# Mutations at the interface between a nanobody and ClpS

The nanobody covered a surface of the bacterial Clp protease adaptor ClpS made up of a hydrophobic pocket with an acidic rim, a nonpolar helical patch and a proline-containing loop.

Target sequence: MGKTKDTTSTPQGSTRTKEKVKDAPQTKQPSQWNVVLHDDDDHSYGYVMGMLVHLFGVSIPASYQMACEVDKSGRVICTTTYKEKAELKREQIHEFGADPAIPKCKGAMTATIEQVPGGNGGNKGGD

Starting binder sequence: QVQLQESGGGLVQAGGSLRLSCAASGTILYLQVTGWYRQAPGKEREFVATIDFLGKITYADSVKGRFTISRDNAKNTVYLQMNSLKPEDTAVYYCAVRLPGLRGGRYVFYYWGQGTQVTVSS

Computed backbone of the complex, before any changes:
Amino acid sequence: MGKTKDTTSTPQGSTRTKEKVKDAPQTKQPSQWNVVLHDDDDHSYGYVMGMLVHLFGVSIPASYQMACEVDKSGRVICTTTYKEKAELKREQIHEFGADPAIPKCKGAMTATIEQVPGGNGGNKGGD
Amino acid sequence: QVQLQESGGGLVQAGGSLRLSCAASGTILYLQVTGWYRQAPGKEREFVATIDFLGKITYADSVKGRFTISRDNAKNTVYLQMNSLKPEDTAVYYCAVRLPGLRGGRYVFYYWGQGTQVTVSS
């Protein structure tokens, strides 16, 4: 059985969507997706600010403004980027852990992603 | 869990100086409101100084011009430099972290160190 070829060999395969085989050519721009952080009552400002600095590279003053926004509006857009990166950032938020300074806190905050309508993206930098 | 450890207290003559330190674990101090409070025997605990996550510093009127709060973010440590000490400054000094919560600040949590004694003799 030697090395039969095998698809292997090239796993660069694509799991992707081998089903897309027939998508007709569409005029398609890269979709843009917001990563949205949602408020809760189990996390502190310091937790949110530290997470935003770590995951998104924002400044301390910007992280404070974003924490105020999620506190006041119930949500804040952390970044706008292409889908695969937005999915990664959402998972990073979900894996960031509990706030050790809040005794009742059991886990990370919640994030979602949402597609920007009609979007061509400006990229917000950095991540 | 947040833990705070003060050091640097002691006995000093009036007019002297001391520098208190508060090292923290379980939280990053420059992302919180951090400060110093003191309690003299038989009195209620009173505010001395705070520094917030934007670097805004506030002092009690009784210590302005004599005490300086600062922090070293790399060491996760906040300091209180106390100059021109008076017998009225005699107290146990506590480091504290104030953590406002989200959702309209419904909860505010405080964590306290165990305190360090400062005694100023005349």

Numbering is sequential along each chain, not by antibody convention. Of the binder's complementarity-determining regions (CDRs), CDR1 and CDR2 lay on the patch around target Met49, while CDR3 reached the pocket at target Val48 and the loop at target Ala101. All structures and binding changes described here were computed predictions, not experimental observations. Each trial modified the incumbent, the best design up to that point.

## Trial 1: leucine 99 to isoleucine, phenylalanine 109 to tyrosine

This CDR3 pair was far superior by the score and became the incumbent. Ile99 lay against target Ala101, as leucine had. Tyr109 kept an aromatic ring on target Ile102 and also reached target Pro103. Fuller coverage of this nonpolar loop may have contributed, although neither mutation was tested alone.

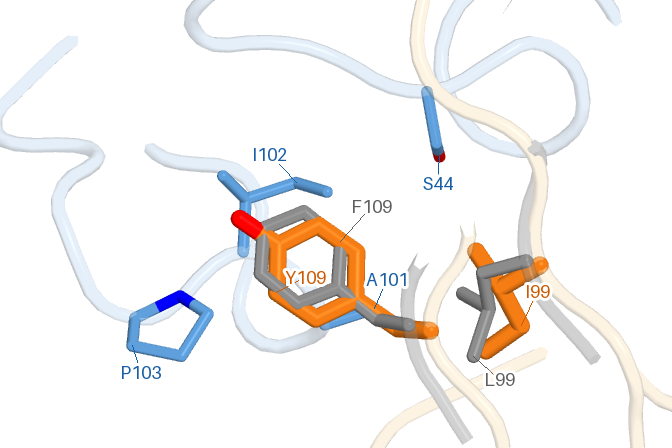
Leucine 99 to isoleucine and phenylalanine 109 to tyrosine (old side chains gray, new orange) beside target Ala101, Ile102 and Pro103 (blue). The close-ups each come from a single predicted structure, whose polar contacts are dashed; some don't hold up in repeat predictions, and the text doesn't count them.

## Trial 2: leucine 31 to phenylalanine, glycine 101 to proline, tyrosine 107 to arginine

The mutations were predicted to stabilize the complex and were carried forward. In CDR1, Leu31 had touched target Met49 and Ile60; the larger ring also covered target Gly46, Gly50 and Val53, where glycines leave room on the helix surface. In CDR3, Pro101 only grazed the target but may have stiffened the loop, and Arg107 made no lasting contact.

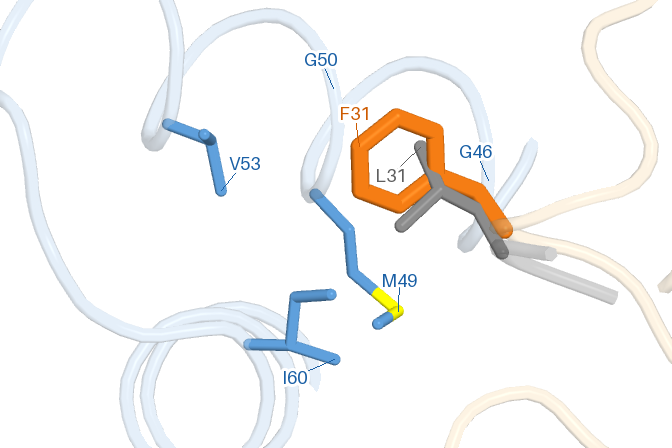
Leucine 31 to phenylalanine, with target Gly46, Met49, Gly50, Val53 and Ile60.

## Trial 3: glycine 26 to serine, tyrosine 30 to tryptophan

This CDR1 variant came out behind in the prediction. Tyr30 had rested on target Ile60, whereas the bulkier tryptophan found no stable partner. Ser26 also lost glycine's faint contact with target Pro100 and Ala101.

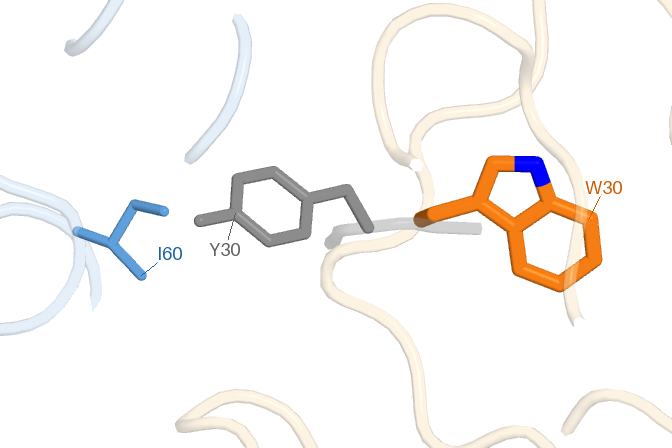
Tyrosine 30 to tryptophan, with target Ile60.

## Trial 4: glycine 26 to aspartate, leucine 54 to methionine, isoleucine 99 to leucine

The combination was predicted to be severely damaging. In the incumbent, Gly26 skirted the target loop, Leu54 of CDR2 met target Pro61, and Ile99 met target Ala101. The variant could not be placed reliably on ClpS, so contacts could not explain the result.

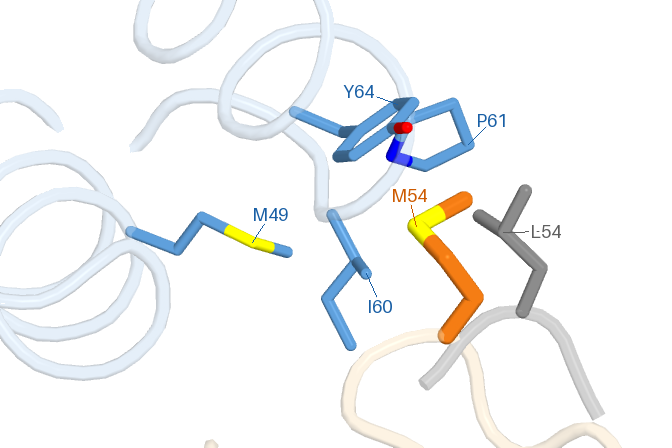
Leucine 54 to methionine, with target Met49, Ile60, Pro61 and Tyr64.

## Trial 5: proline 100 to phenylalanine, arginine 103 to leucine

These CDR3 mutations were predicted to be tolerated, but did not displace the incumbent. Phe100 kept the backbone hydrogen bond to target Tyr45 without proline's packing. Leu103 gave up arginine's salt bridge and hydrogen bond to target Asp39, yet still lay along target Asp39, Asp40 and Asp41. New packing elsewhere, including binder Phe53 on target Tyr45, may have compensated.

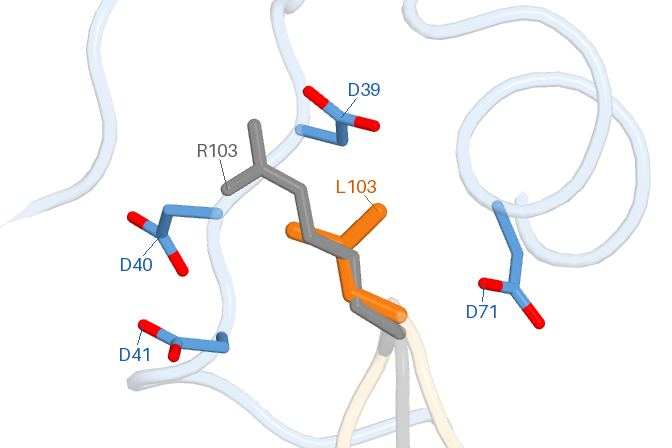
Arginine 103 to leucine, with target Asp39, Asp40, Asp41 and Asp71.

## Trial 6: leucine 54 to phenylalanine, proline 100 to leucine

The prediction was about level, and the incumbent stayed. Phe54 added target Tyr64 to the existing contact with target Pro61. Leu100 preserved both packing and the backbone hydrogen bond with target Tyr45. That bond needs no particular side chain, which may explain the tolerance at binder position 100.

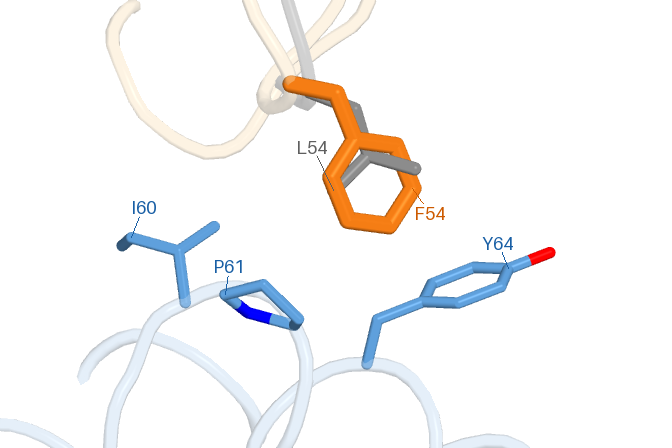
Leucine 54 to phenylalanine, with target Ile60, Pro61 and Tyr64.

## Trial 7: phenylalanine 53 to tryptophan, leucine 102 to threonine

This pair was expected to hurt greatly. In CDR2, Trp53 retained the contacts with target Met49 and Tyr64. In CDR3, Leu102 had filled the pocket lined by target Tyr45, Val48 and Val70. Threonine formed hydrogen bonds to target Asp39 and Asp40 but no longer reached Val70, suggesting that polar bonds at the rim were a poor substitute for hydrophobic filling.

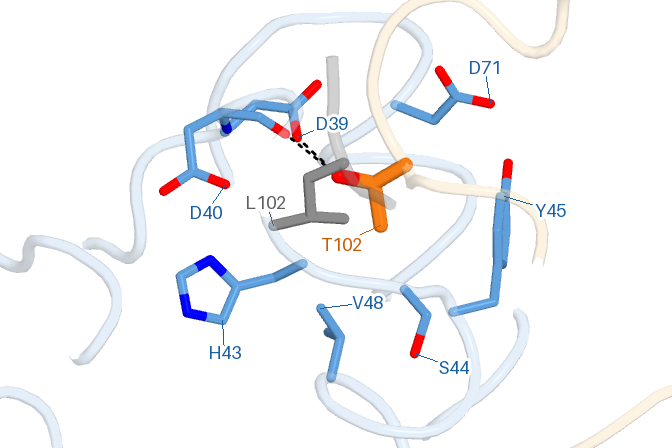
Leucine 102 to threonine near target Asp39, Asp40, Tyr45 and Val48, with the old binder overlaid on the new pose.

## Trial 8: glycine 55 to aspartate, arginine 103 to serine

The variant was inferior by the score. Position 55 in CDR2 had no persistent contact before or after. Ser103, apparently too short to span the acidic rim, lost arginine's packing and salt bridge there, along with the backbone hydrogen bond to target Asp71.

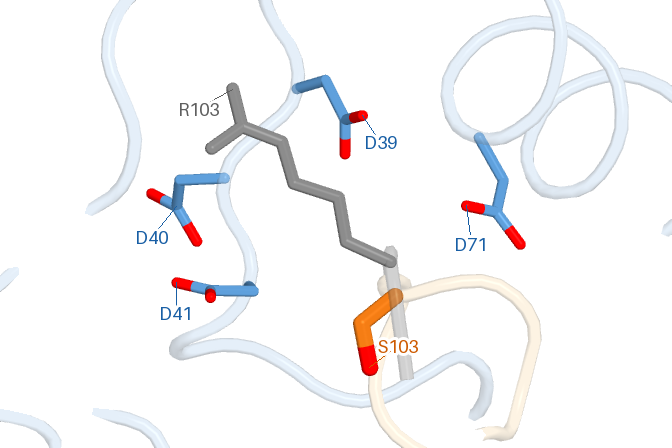
Arginine 103 to serine, with target Asp39, Asp40, Asp41 and Asp71.

## Trial 9: isoleucine 99 to alanine, leucine 102 to isoleucine

Together these were predicted to destabilize the complex strongly. Ala99 only brushed target Ala101, against which isoleucine had packed. Binder Ile102 still occupied the pocket and touched target Ala67, but neighboring Arg103 lost its backbone hydrogen bond to target Asp71. Branching closer to the backbone may have shifted CDR3, or the truncation at position 99 may have been responsible.

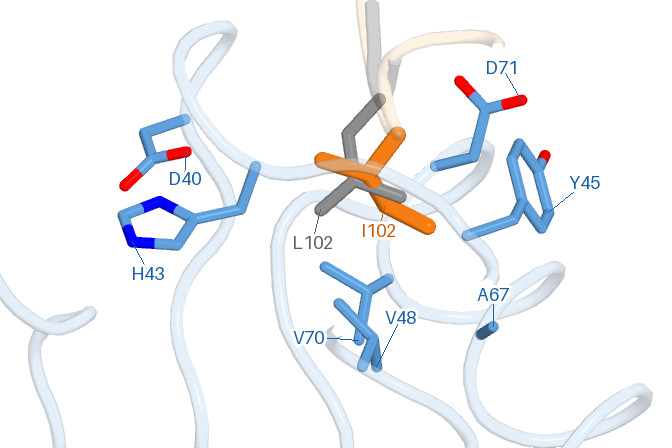
Leucine 102 to isoleucine, with target Tyr45, Val48, Ala67 and Val70.

## Trial 10: proline 101 to threonine, leucine 102 to glycine, tyrosine 109 to asparagine

This CDR3 variant fell far behind in the prediction. Thr101 gained packing against target Ser44 and Ile102, but Gly102 had no side chain for the pocket, and Asn109 scarcely reached target Ile102 and Pro103. The loss of hydrophobic contact at both sites probably dominated.

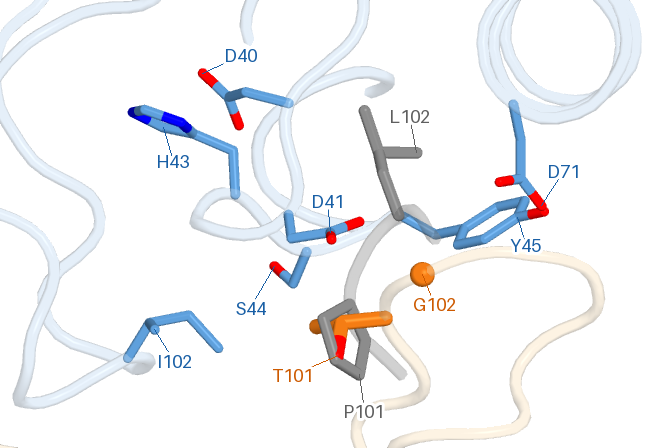
Leucine 102 to glycine and proline 101 to threonine, with target Ser44, Tyr45, Asp71 and Ile102.

## Trial 11: leucine 54 to phenylalanine, isoleucine 99 to tyrosine, arginine 103 to glycine

By the score, the design was far inferior. Phe54 added target Tyr64, as in trial 6, and Tyr99 added target Ser44. Gly103 kept only the backbone hydrogen bond to target Asp71, while binder Leu102 lost target Asp39 and Val70. A flexible glycine may have loosened the pocket segment, though crowding by Tyr99 could not be excluded.

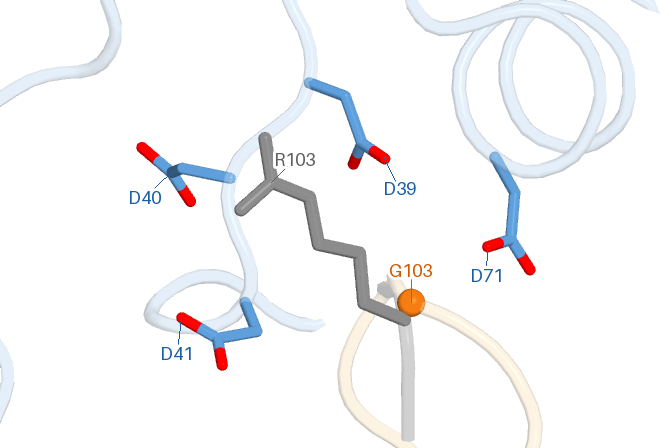
Arginine 103 to glycine, with target Asp39, Asp40, Asp41 and Asp71.

## Trial 12: glycine 26 to glutamine, tyrosine 30 to asparagine, arginine 103 to lysine

These mutations were expected to hurt. Gln26 settled against target Pro100, but Asn30 lost the contact with target Ile60. Lys103 stayed on target Asp40 and Asp41, yet despite its positive charge it did not reproduce arginine's bonds to target Asp39. Either loss could have mattered.

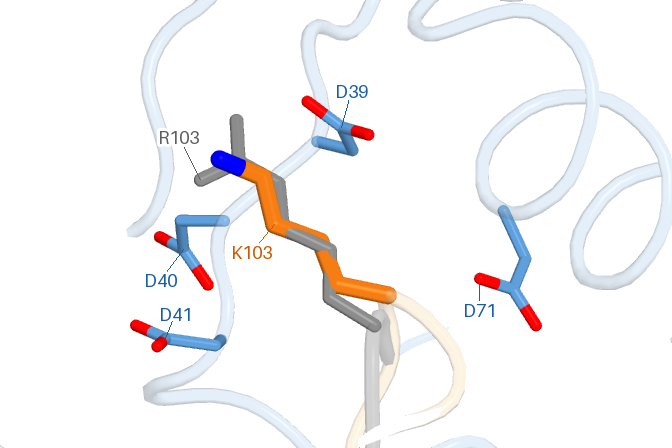
Arginine 103 to lysine, with target Asp39, Asp40, Asp41 and Asp71.

## Trial 13: leucine 102 to tryptophan, arginine 103 to lysine, tyrosine 109 to proline

A large destabilization was predicted. The original residues had engaged the target's pocket, rim and loop, respectively, and no dependable structure of the new complex emerged. On chemical grounds alone, tryptophan may have been too large for the pocket, and proline may have distorted CDR3.

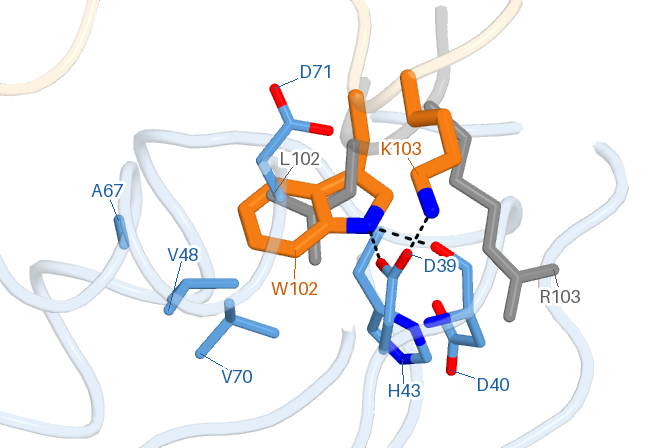
Leucine 102 to tryptophan and arginine 103 to lysine, with target Asp39, Val48, Val70 and Asp71.

## Trial 14: tyrosine 30 to lysine, phenylalanine 31 to aspartate

This CDR1 pair was predicted to be highly damaging. The aromatic rings had both touched target Ile60, with Phe31 extending over target Met49 and Val53. The variant's placement was too uncertain to assign contacts, but burying charges on this nonpolar patch would probably be costly.

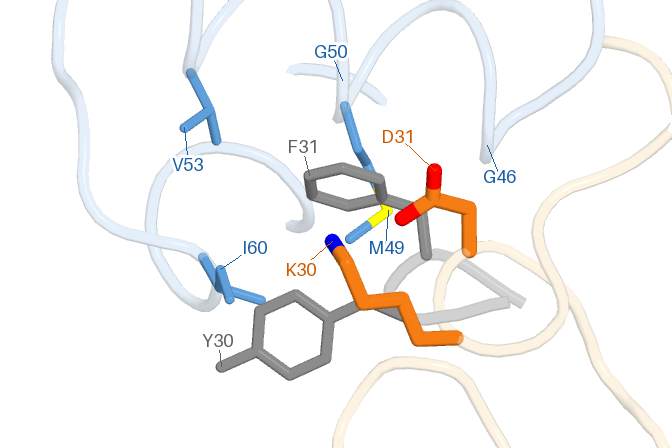
Tyrosine 30 to lysine and phenylalanine 31 to aspartate, with target Met49, Val53 and Ile60.

## Trial 15: phenylalanine 31 to leucine, glutamine 32 to asparagine

The variant came out ahead in the prediction and replaced the incumbent from trial 2. Leu31 kept target Met49 and Ile60 but relinquished target Gly46, Gly50 and Val53. Asn32, like glutamine, only skimmed target Gly46. These contacts did not explain the gain.

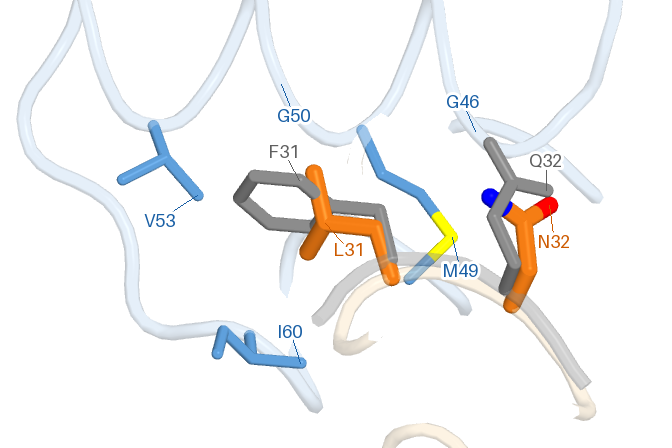
Phenylalanine 31 to leucine and glutamine 32 to asparagine, with target Gly46, Met49 and Ile60.

## Trial 16: tyrosine 30 to valine, leucine 31 to phenylalanine, phenylalanine 53 to proline

This set was predicted to be advantageous and was retained. Phe31 regained its broad footprint on the helical patch, while Val30 made only marginal contact with target Ile60. Pro53 kept target Met49 but lost target Ile60 and Tyr64, and binder Leu54 now reached Ile60. Smaller neighbors may have suited the ring at position 31, but the contributions were not separable.

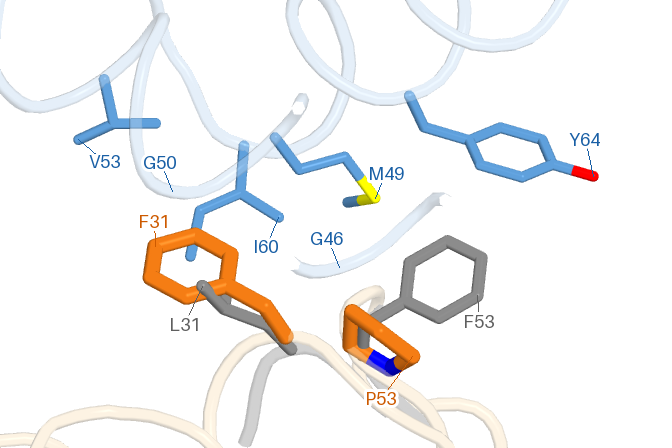
Leucine 31 to phenylalanine and phenylalanine 53 to proline, with target Met49, Val53, Ile60 and Tyr64.

## Trial 17: phenylalanine 31 to leucine, tyrosine 111 to leucine

The pair was inferior to the incumbent by the score. Leu31 now retained only target Ile60. At the end of CDR3, Leu111 lost tyrosine's packing on target Ala101 and, lacking a hydroxyl, the hydrogen bond to its backbone. Both losses may have contributed.

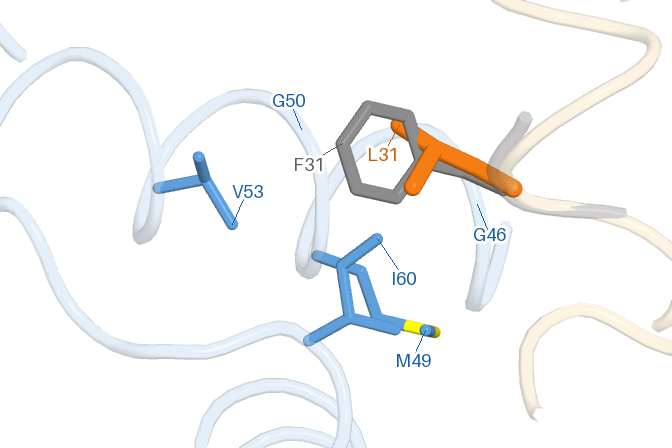
Phenylalanine 31 to leucine, with target Gly46, Met49, Gly50, Val53 and Ile60.

## The final design

The best design came from trial 16. It was far superior to the start by the score, and its interface was predicted with confidence. It differed from the start by carrying Val30, Phe31, Asn32, Pro53, Ile99, Pro101, Arg107 and Tyr109.

Final binder sequence: QVQLQESGGGLVQAGGSLRLSCAASGTILVFNVTGWYRQAPGKEREFVATIDPLGKITYADSVKGRFTISRDNAKNTVYLQMNSLKPEDTAVYYCAVRIPPLRGGRRVYYYWGQGTQVTVSS

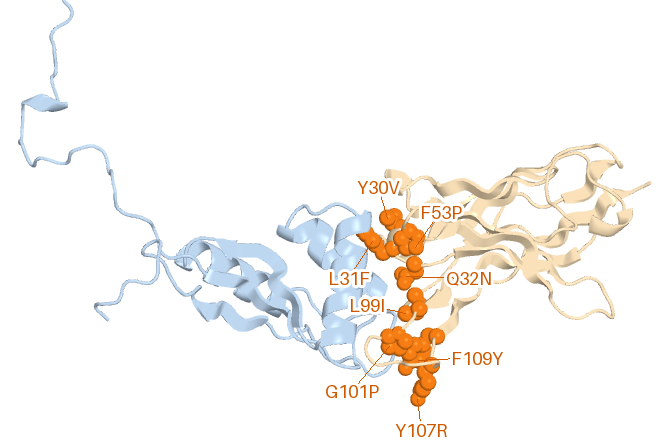
The final complex, with ClpS pale blue, the binder pale orange and side chains that differ from the start as orange spheres.

## What ClpS wants from a binder

Because mutations always came in groups, preferences at single positions remain inferences. The predictions favored leucine at binder position 102, filling the pocket, with backbone hydrogen bonds from positions 100 and 102 to target Tyr45 and His43. At position 103 they favored a side chain that covered the acidic rim, including target Asp39: arginine did so, and leucine was tolerated in one combination.

Against the target loop, the favored set was binder Ile99, Pro101, Tyr109 and Tyr111. On the helical patch, the predictions favored a hydrophobic residue at binder position 31, phenylalanine or leucine depending on its neighbors, supported by Leu54; positions 30 and 53 did not have to be aromatic.

The predictions disfavored designs that replaced binder Leu102, even with isoleucine, shortened Arg103 to serine or glycine, removed the rings at positions 109 or 111, or placed charges at positions 30 and 31.